Notes on a nanobody against a flatworm FAT domain

The target is a FAT domain-containing protein from the flatworm Macrostomum lignano, and the sequence used here may be only one domain of it. The binder is a nanobody, a single antibody domain that reaches its target mainly through three loops, CDR1, CDR2 and CDR3. Residues in both chains are numbered sequentially from the first residue shown.

Target sequence: MSCNQLELDNDCRSHSLPSGVWADALIQLEVTNRMPYNSLLAWYRRALSCCPYSVRLWCQLADCQLRRGAPWPAVRDTLDAALNSGLHSESDLALLDAKLRFCAAVYFYRNLLETKRH

Starting nanobody: QVQLVESGGGLVQAGGSLKVSCAASGRTFSKLDMAWFRQAPGKEREFVSGITTGGFVFYADSVKGRFTISRDNTKNTVSLQMDSLKPEDTAVYYCAANRSGRRYINRPENYAYWGQGTQVTVSS

The two are predicted to dock like this:
Amino acid sequence: MSCNQLELDNDCRSHSLPSGVWADALIQLEVTNRMPYNSLLAWYRRALSCCPYSVRLWCQLADCQLRRGAPWPAVRDTLDAALNSGLHSESDLALLDAKLRFCAAVYFYRNLLETKRH
Amino acid sequence: QVQLVESGGGLVQAGGSLKVSCAASGRTFSKLDMAWFRQAPGKEREFVSGITTGGFVFYADSVKGRFTISRDNTKNTVSLQMDSLKPEDTAVYYCAANRSGRRYINRPENYAYWGQGTQVTVSS
């Protein structure tokens, strides 16, 4: 689905969109429209206020944060919020926990490489 | 240690608006998940809205679209803007806080710090 900022604004004001529609539109905003990170994060926050139980949206935001070099607390806070939503299945919780561990490892190794420069 | 003080409650007609605020003391406000709960007479305390340290917001279905939660880390406050109020929204509104962690944001047992509450009354 091709989506632009005006379509998201209209749908957000009228009613909740399905989480898959949000997810596809946010990828389009990042990749096609080259939306700046702070603006893209604001759209993710809006999407997740509508669809707080979407594992896909939470993981997609975490991946976006990794790509954009967000600090570890931002990624940790994202995945902690996902885990704290309280309505995920056991399999969804396992996926979110695995994602958190993966992201933590990425930041650990990035920090290790930076501190060993010589 | 965190102390929470609510303000802004009052009487308002149905369809009206009201903003309640919660001031937090302590140096760790930016590391707290914050929530609003409410309790009407004869009912259990129920989740209204929450906001994480990262700015992610959650709403109970009964208030989604009408209430807006926000936080101001420079003033150490969390606020709840309540629009299109209904008589069913009449309750004591409690501010709650806990350090960020893997705990469901909508469960009152997961909050270590509580305010004394502020009364909101919506007349028909």
């Amino acid at each position: 689905m091709s989506c632009n900022q005006l379509e998201l604004d209209n749908d957000c004001r009228s009613h909740s969109l399905p989480s898959g529609v949000w997810a596809d539109a946010l990828i389009q905003l990042e990749v096609t429209n080259r939306m700046p990170y702070n603006s893209l994060l604001a759209w993710y926050r809006r999407a997740l206020s509508c669809c707080p139980y979407s594992v896909r949206l939470w993981c997609q935001l975490a991946d976006c944060q990794l790509r954009r070099g967000a600090p570890w607390p931002a990624v940790r806070d994202t995945l902690d919020a996902a885990l704290n939503s309280g309505l995920h299945s056991e399999s969804d919780l396992a996926l979110l926990d695995a994602k958190l561990r993966f992201c933590a490892a990425v930041y650990f190794y990035r920090n290790l490489l930076e501190t060993k420069r010589h | 240690q965190v102390q929470l003080v609510e303000s802004g409650g009052g009487l308002v007609q149905a369809g009206g608006s009201l903003k309640v605020s919660c001031a937090a003391s302590g140096r760790t406000f930016s590391k707290l998940d914050m929530a609003w709960f409410r309790q009407a007479p004869g009912k259990e305390r129920e989740f209204v809205s929450g906001i994480t340290t990262g700015g992610f917001v959650f709403y109970a279905d009964s208030v989604k679209g009408r209430f807006t939660i926000s936080r101001d880390n420079t003033k150490n406050t969390v606020s709840l803007q309540m629009d299109s109020l209904k008589p069913e929204d009449t309750a004591v509104y409690y501010c709650a806080a806990n350090r960020s962690g893997r705990r469901y944001i909508n469960r009152p047992e997961n909050y270590a710090y509580w305010g004394q509450g502020t009364q909101v009354t919506v007349s028909s």

Everything said here about structures and binding is the output of computation; nothing has been measured in a laboratory.

The site on the target is mostly helical. One part is largely greasy, with L48, W58, L61 and A81 close to the positively charged R45. Another part is more polar, with N84 on a helix, the acids D80 and D97 nearby, and a short loop at G86 to H88. In the starting model, the nanobody's CDR2 covers the greasy part: F56 lies against the target's R45, L48, W58, L61, T78 and A81, while F58 rests on P52, W58, A81 and S85. V57 touches S49, and the backbone of G54 hydrogen-bonds to R45. CDR3 handles the polar part. R102 forms a salt bridge with D97, and several CDR3 residues gather around N84. This nanobody is the current lead, and each mutant below is compared with whichever lead stands at the time.

The opening mutant carries two neighbouring CDR3 mutations, G101S and R102Y, written G101→S and R102→Y. The modelled interface deteriorates sharply, and the current lead stays. Before the change, the backbone of G101 hydrogen-bonds to the target's N84, and R102 packs against L83 while pairing with D97. Afterwards the model cannot place either residue with confidence. Tyrosine has no positive charge to offer D97, which may contribute, but the two mutations are not separated here.

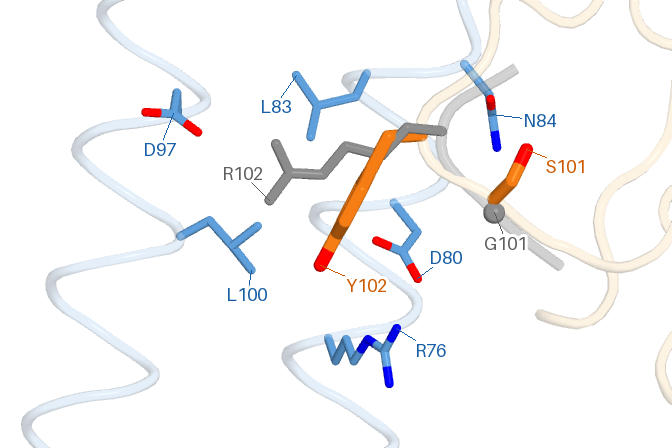
Close-up of G101→S and R102→Y, with the old side chains in gray, the new ones in orange and target residues including L83, N84 and D97 in blue. Dashes in these pictures mark polar contacts in a single prediction; the text follows the consensus of the predictions, so the two can differ.

Next come F56→H in CDR2 and S100→R in CDR3. This mutant is predicted to weaken binding by a wide margin, so the lead is unchanged. F56 is the residue spread across the target's greasy patch, whereas S100 has no steady contact to lose. Neither replacement has a reliable modelled position. Histidine is more polar than phenylalanine and so probably suits that patch less well, though the share owed to S100→R is unknown.

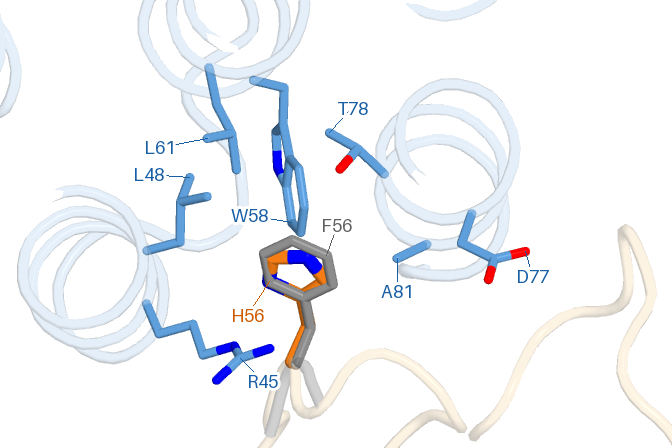
Close-up of F56→H beside the target's R45, L48, W58, L61, D77, T78 and A81.

A single mutation follows, R102→D. Computed binding goes down, and by a lot; the current lead is kept. The arginine's contacts with the target's L83 and D97 give way to an uncertain placement. Here the likely reason is simple: aspartate puts a negative charge where the target already has one, at D97, so attraction would turn into repulsion.

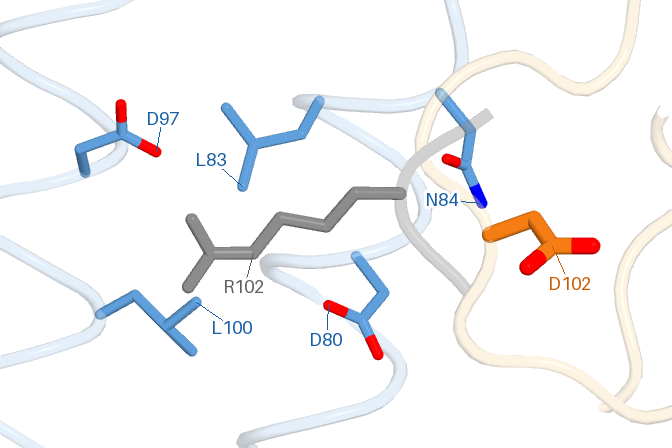
Close-up of R102→D with the target's D80, L83, N84, D97 and L100.

Two CDR2 mutations, T52→V and F58→P, make the next mutant. The modelled interface again deteriorates badly, and the lead does not move. T52 only grazes the target's A81, but F58 lies on P52, W58, A81 and S85. No trustworthy arrangement emerges for the new pair. Proline lacks the aromatic ring that phenylalanine lays on this surface, a plausible part of the loss, although T52→V cannot be excluded.

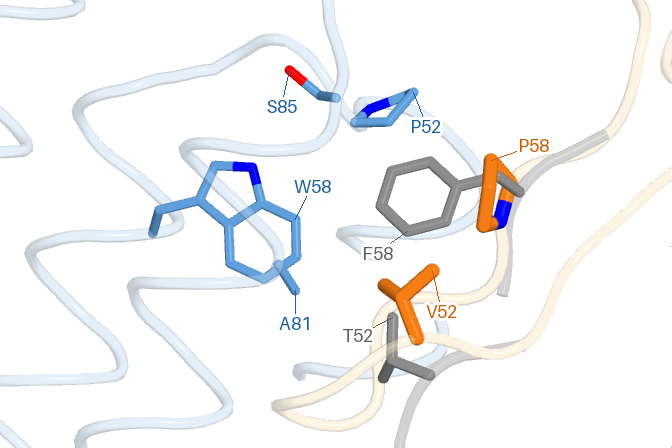
Close-up of F58→P and T52→V, with the variant laid onto the earlier design's pose, near the target's P52, W58, A81 and S85.

R102→Y now appears alone. It is predicted to weaken binding, plainly rather than drastically, and the current lead remains. With no second mutation to share the blame, the result points at position 102 itself. Tyrosine is large enough to touch a surface but carries no charge for the target's D97, and the model does not settle on where it goes. Loss of the salt bridge is a reasonable explanation.

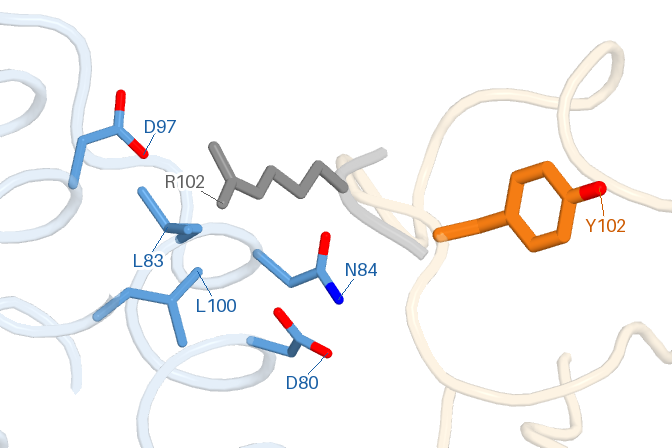
Close-up of R102→Y with the target's D80, L83, N84, D97 and L100.

The next mutant swaps two glycines for serines, G54→S in CDR2 and G101→S in CDR3. Computed binding goes down, and the lead stands. Both glycines use their backbones, G54 to hydrogen-bond with the target's R45 and G101 with N84. Neither serine is placed with confidence. Serine is small and has a backbone of its own, so the contacts do not say why the pair fares worse.

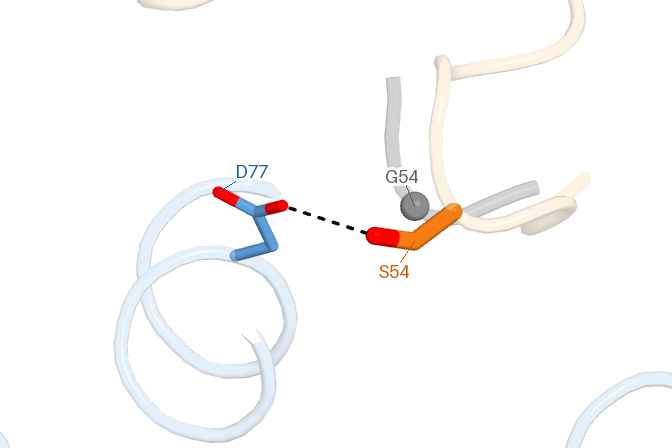
Close-up of G54→S near the target's D77.

D33→Y in CDR1 is combined with G101→R in CDR3. The modelled interface improves, and this mutant becomes the current lead. D33 had only a slight contact with the target's N84; Y33 packs on N84 and hydrogen-bonds to it. R101 gives up the glycine's backbone hydrogen bond and lightly touches D80 and N84, while the unchanged T52 now packs on A81. The larger aromatic side chain at 33 probably helps by filling more of the space beside N84, but the two mutations are not tested apart.

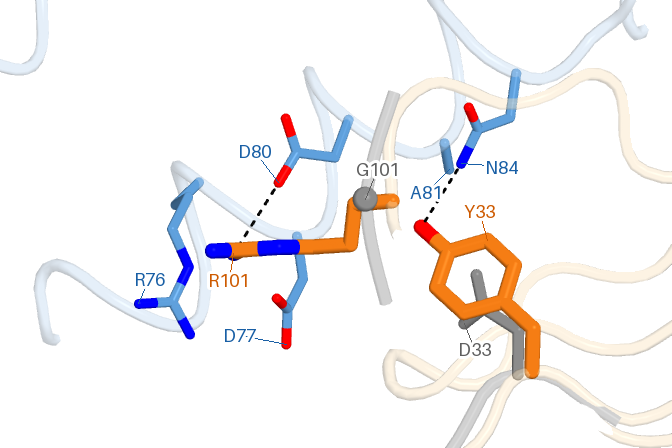
Close-up of D33→Y and G101→R with the target's R76, D77, D80, A81 and N84.

On this new lead, G55→D and F58→L are made together in CDR2. The mutant is predicted to bind far more weakly, so it is not carried forward. The backbone of G55 hydrogen-bonds to the target's R45, and F58 packs on P52, W58 and S85. Both new residues lack a dependable position in the model. Leucine is greasy but has no aromatic ring, which may matter beside W58; the effect of the aspartate remains tangled with it.

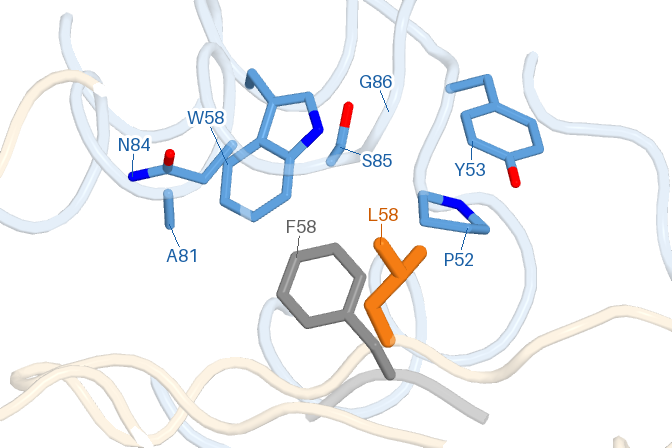
Close-up of F58→L with target residues including P52, W58, N84 and S85.

T53→A and F58→Y come next, also in CDR2. Computed binding goes down heavily, and the current lead stays. T53 merely brushes the target's D77, whereas F58 has the same broad contacts as before. Tyrosine keeps the ring and adds a polar hydroxyl, yet its placement is unsure. That hydroxyl may be unwelcome on a surface that phenylalanine covers, but T53→A came along too, so this is only a suggestion.

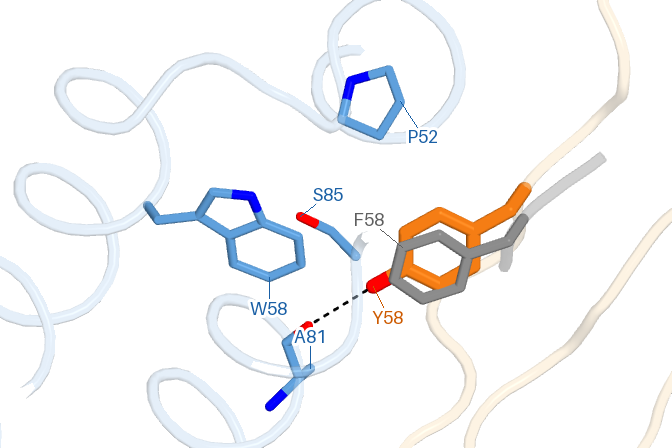
Close-up of F58→Y with the target's P52, W58, A81 and S85.

Two arginines now enter CDR3 through N98→R and S100→R. The modelled interface improves, and this mutant is the new current lead. Neither original residue had a steady contact with the target. R98 hydrogen-bonds to N84, and R100 packs on R76 and D80 and forms a salt bridge with D80. The backbone of R101 also regains a hydrogen bond to N84, while Y33 loses its own. The pairing with D80 probably outweighs having R100 close to the like-charged R76, though the credit belongs to the two mutations jointly.

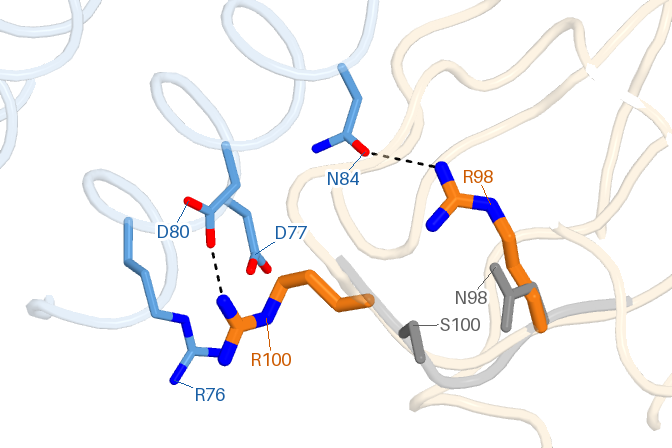
Close-up of N98→R and S100→R with the target's R76, D77, D80 and N84.

Back in CDR2, the next mutant has G54→E and F56→Q. It is predicted to weaken binding greatly, and the lead is retained. The change affects the backbone hydrogen bond from G54 to the target's R45 and the wide greasy contact of F56. The model offers no firm position for either replacement. Glutamine is polar and has no ring, so it is probably a poor cover for L48, W58 and L61; what the glutamate adds is not resolved.

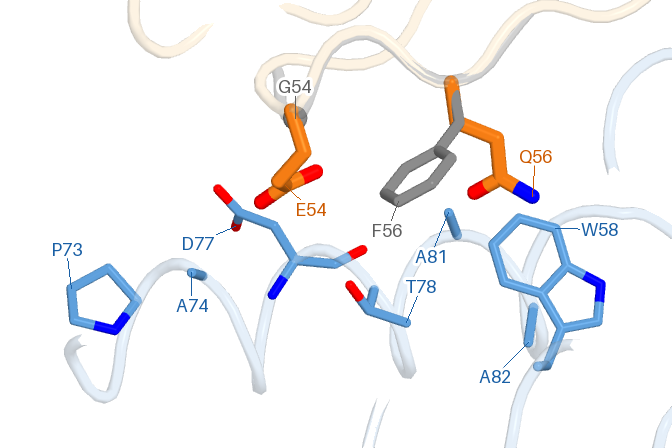
Close-up of G54→E and F56→Q, with the variant laid onto the earlier design's pose, near target residues including W58, D77, T78 and A81.

F56→D is then paired with Y104→N in CDR3. The modelled interface deteriorates severely, leaving the current lead in place. F56 still covers its patch before the change, and Y104 packs on the target's G86. Neither substitute is confidently located. An acid might be expected to like nearby R45, but most of the surface under F56 is greasy, and burying a charge there is likely costly. Y104→N may also contribute.

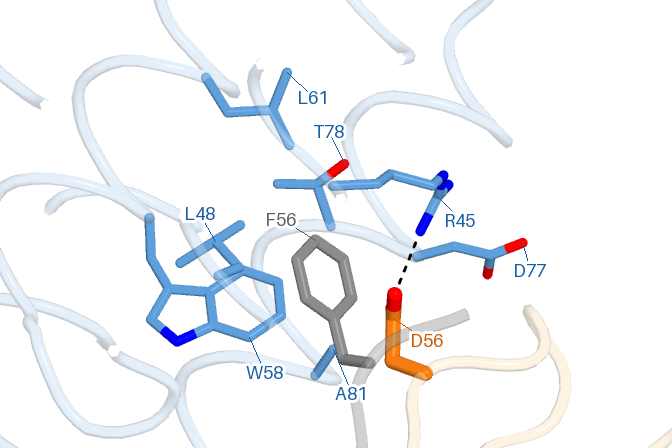
Close-up of F56→D with the target's R45, L48, W58, L61, D77, T78 and A81.

One CDR3 mutation, R103→G, is made alone. Computed binding goes up by a large step, and the mutant becomes the current lead. The backbone of residue 103 hydrogen-bonds to the target's N84 both before and after, and the arginine side chain had no listed contact to lose. Around it, Y33 recovers its hydrogen bond to N84 and Y104 packs on N84 again, while R98 loses its hydrogen bond to N84 and G55 its bond to R45. Removing a bulky, charged side chain may let the loop settle better, but the contacts do not fully account for so large a gain.

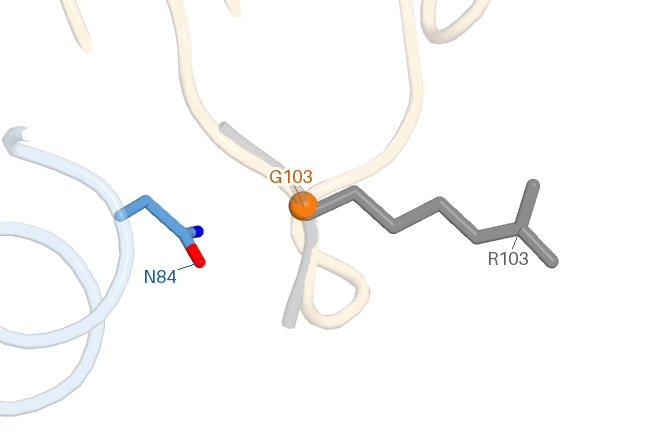
Close-up of R103→G beside the target's N84.

G55→Y is another single mutation, this time in CDR2. Predicted binding is essentially unchanged, so the current lead is kept. G55 barely reaches the target's R45, while Y55 packs on it. An extra contact is visible, then, without a matching benefit. Perhaps the new contact is offset by a cost elsewhere, but the contacts do not show one.

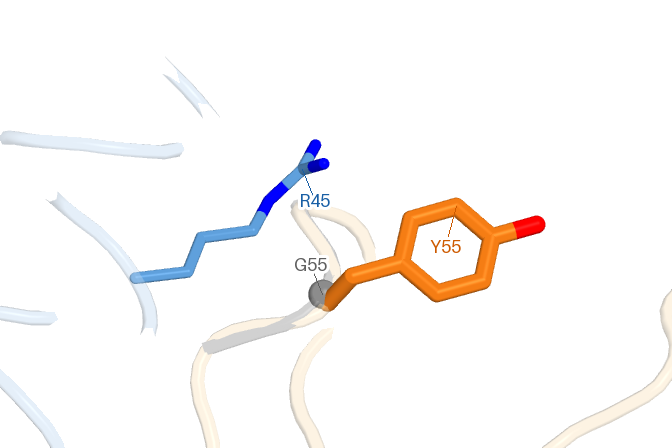
Close-up of G55→Y beside the target's R45.

R98→G and I105→H are made together in CDR3. The mutant is predicted to bind much more weakly, and the lead stays as it was. This is surprising from the contacts at 105: H105 keeps the backbone-to-backbone hydrogen bond with the target's N84, adds a side-chain hydrogen bond to the N84 backbone, and packs on S85. Y104 also gains packing on L87. Against that, G98 loses a light touch on N84, and R100 no longer packs on R76. These changes do not explain the size of the drop.

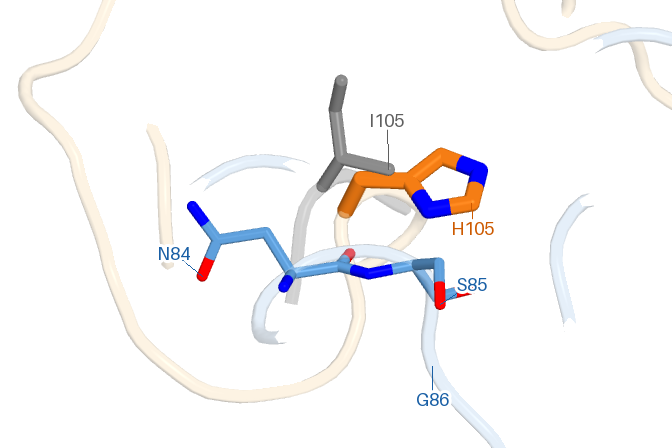
Close-up of I105→H with the target's N84, S85 and G86.

F58→L returns, now with R100→T in CDR3. Computed binding falls steeply, and the current lead is unchanged. F58 had been packing on the target's P52, W58 and S85, and R100 had been paired with D80. The model is unsure where both replacements sit. Threonine cannot supply the positive charge that D80 attracts, and leucine again lacks a ring; either could be responsible, or both.

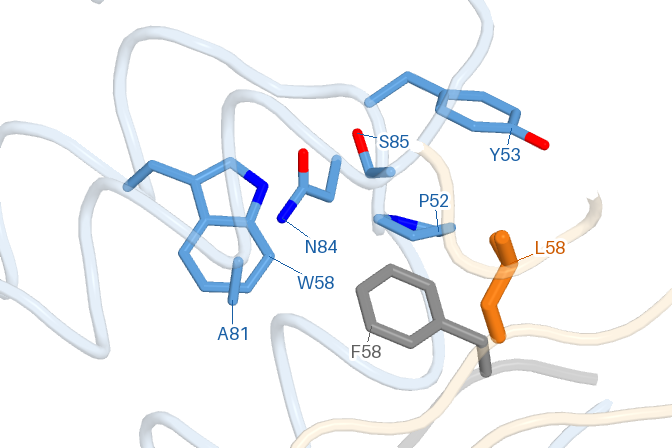
Close-up of F58→L with the target's P52, Y53, W58, A81, N84 and S85.

Position 103 is revisited by itself with G103→T. The modelled interface deteriorates greatly, so the lead holds. The backbone hydrogen bond from G103 to the target's N84 disappears, leaving T103 with only a faint touch. Y33 loses its hydrogen bond to N84 and Y104 its packing there, although R98 gains a hydrogen bond. Even a modest side chain may be too much at this spot, where glycine has none.

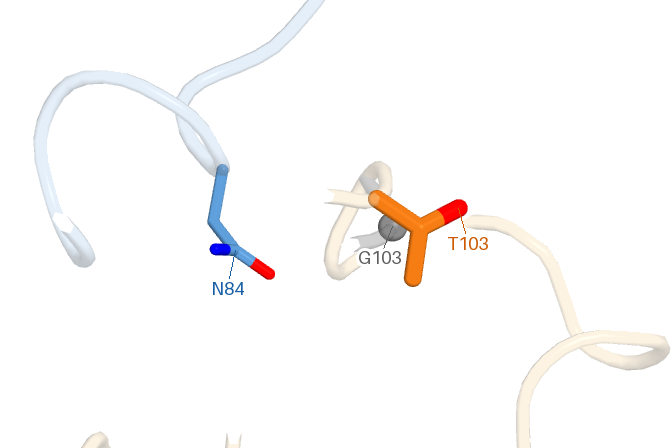
Close-up of G103→T beside the target's N84.

The last mutant combines Y59→Q in CDR2 with R98→L in CDR3. It is predicted to weaken binding, and the current lead is not replaced. Residue 59 has no steady contact before or after, and L98 loses the slight touch R98 had on the target's N84. The larger shifts are in the neighbours: R101 swaps its backbone hydrogen bond to N84 for a salt bridge with D80, and R102 loses both L83 and D97. Losing that last charge pair is a likely part of the decline, but the mutations are not separated.

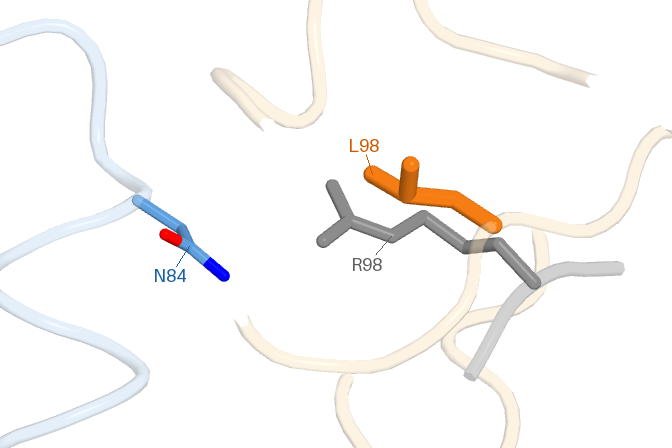
Close-up of R98→L beside the target's N84.

The best design overall is therefore the R103→G mutant, which also carries D33→Y, G101→R, N98→R and S100→R. Its computed binding is far better than that of the starting nanobody, and its predicted interface is confident.

Final nanobody: QVQLVESGGGLVQAGGSLKVSCAASGRTFSKLYMAWFRQAPGKEREFVSGITTGGFVFYADSVKGRFTISRDNTKNTVSLQMDSLKPEDTAVYYCAARRRRRGYINRPENYAYWGQGTQVTVSS

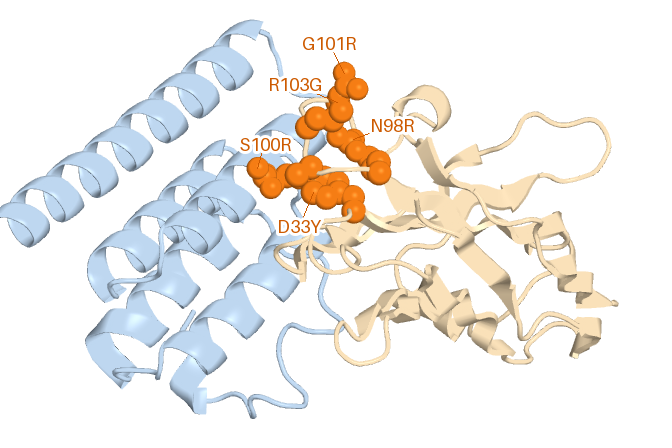
The whole final complex, with the target in pale blue, the nanobody in pale orange and the side chains that differ from the start as orange spheres.

What does this target want from a binder? On its greasy part, the predictions favor phenylalanine at binder positions 56 and 58. Histidine, glutamine and aspartate at 56 all accompany large losses, as do proline, leucine and tyrosine at 58. Every one of those mutants carried a second mutation, so the pattern is suggestive rather than proven. Nearby, the backbone of G54 reaches the target's R45, and the mutants with serine or glutamate there do worse, again in company. Position 55 is more tolerant: tyrosine alone changes little.

On the polar part, the clearest lesson is arginine at 102, facing the target's D97. Tyrosine and aspartate each do worse there alone, and the acid does worst. Arginine at 100 is favored as a partner for D80, though it was only tested alongside other changes. Around N84, the predictions favor tyrosine at 33, with its gain shared with G101→R, and glycine at 103, where both arginine and threonine fare much worse in single comparisons. I105 and Y104 are best left alone until their mutations are tested singly.

The things to avoid are polar or charged groups over the greasy patch, a negative charge facing D97, and a side chain at 103. It is also unwise to judge a mutant by counting its new contacts: Y55 and H105 both gain some, and neither mutant is predicted to bind better.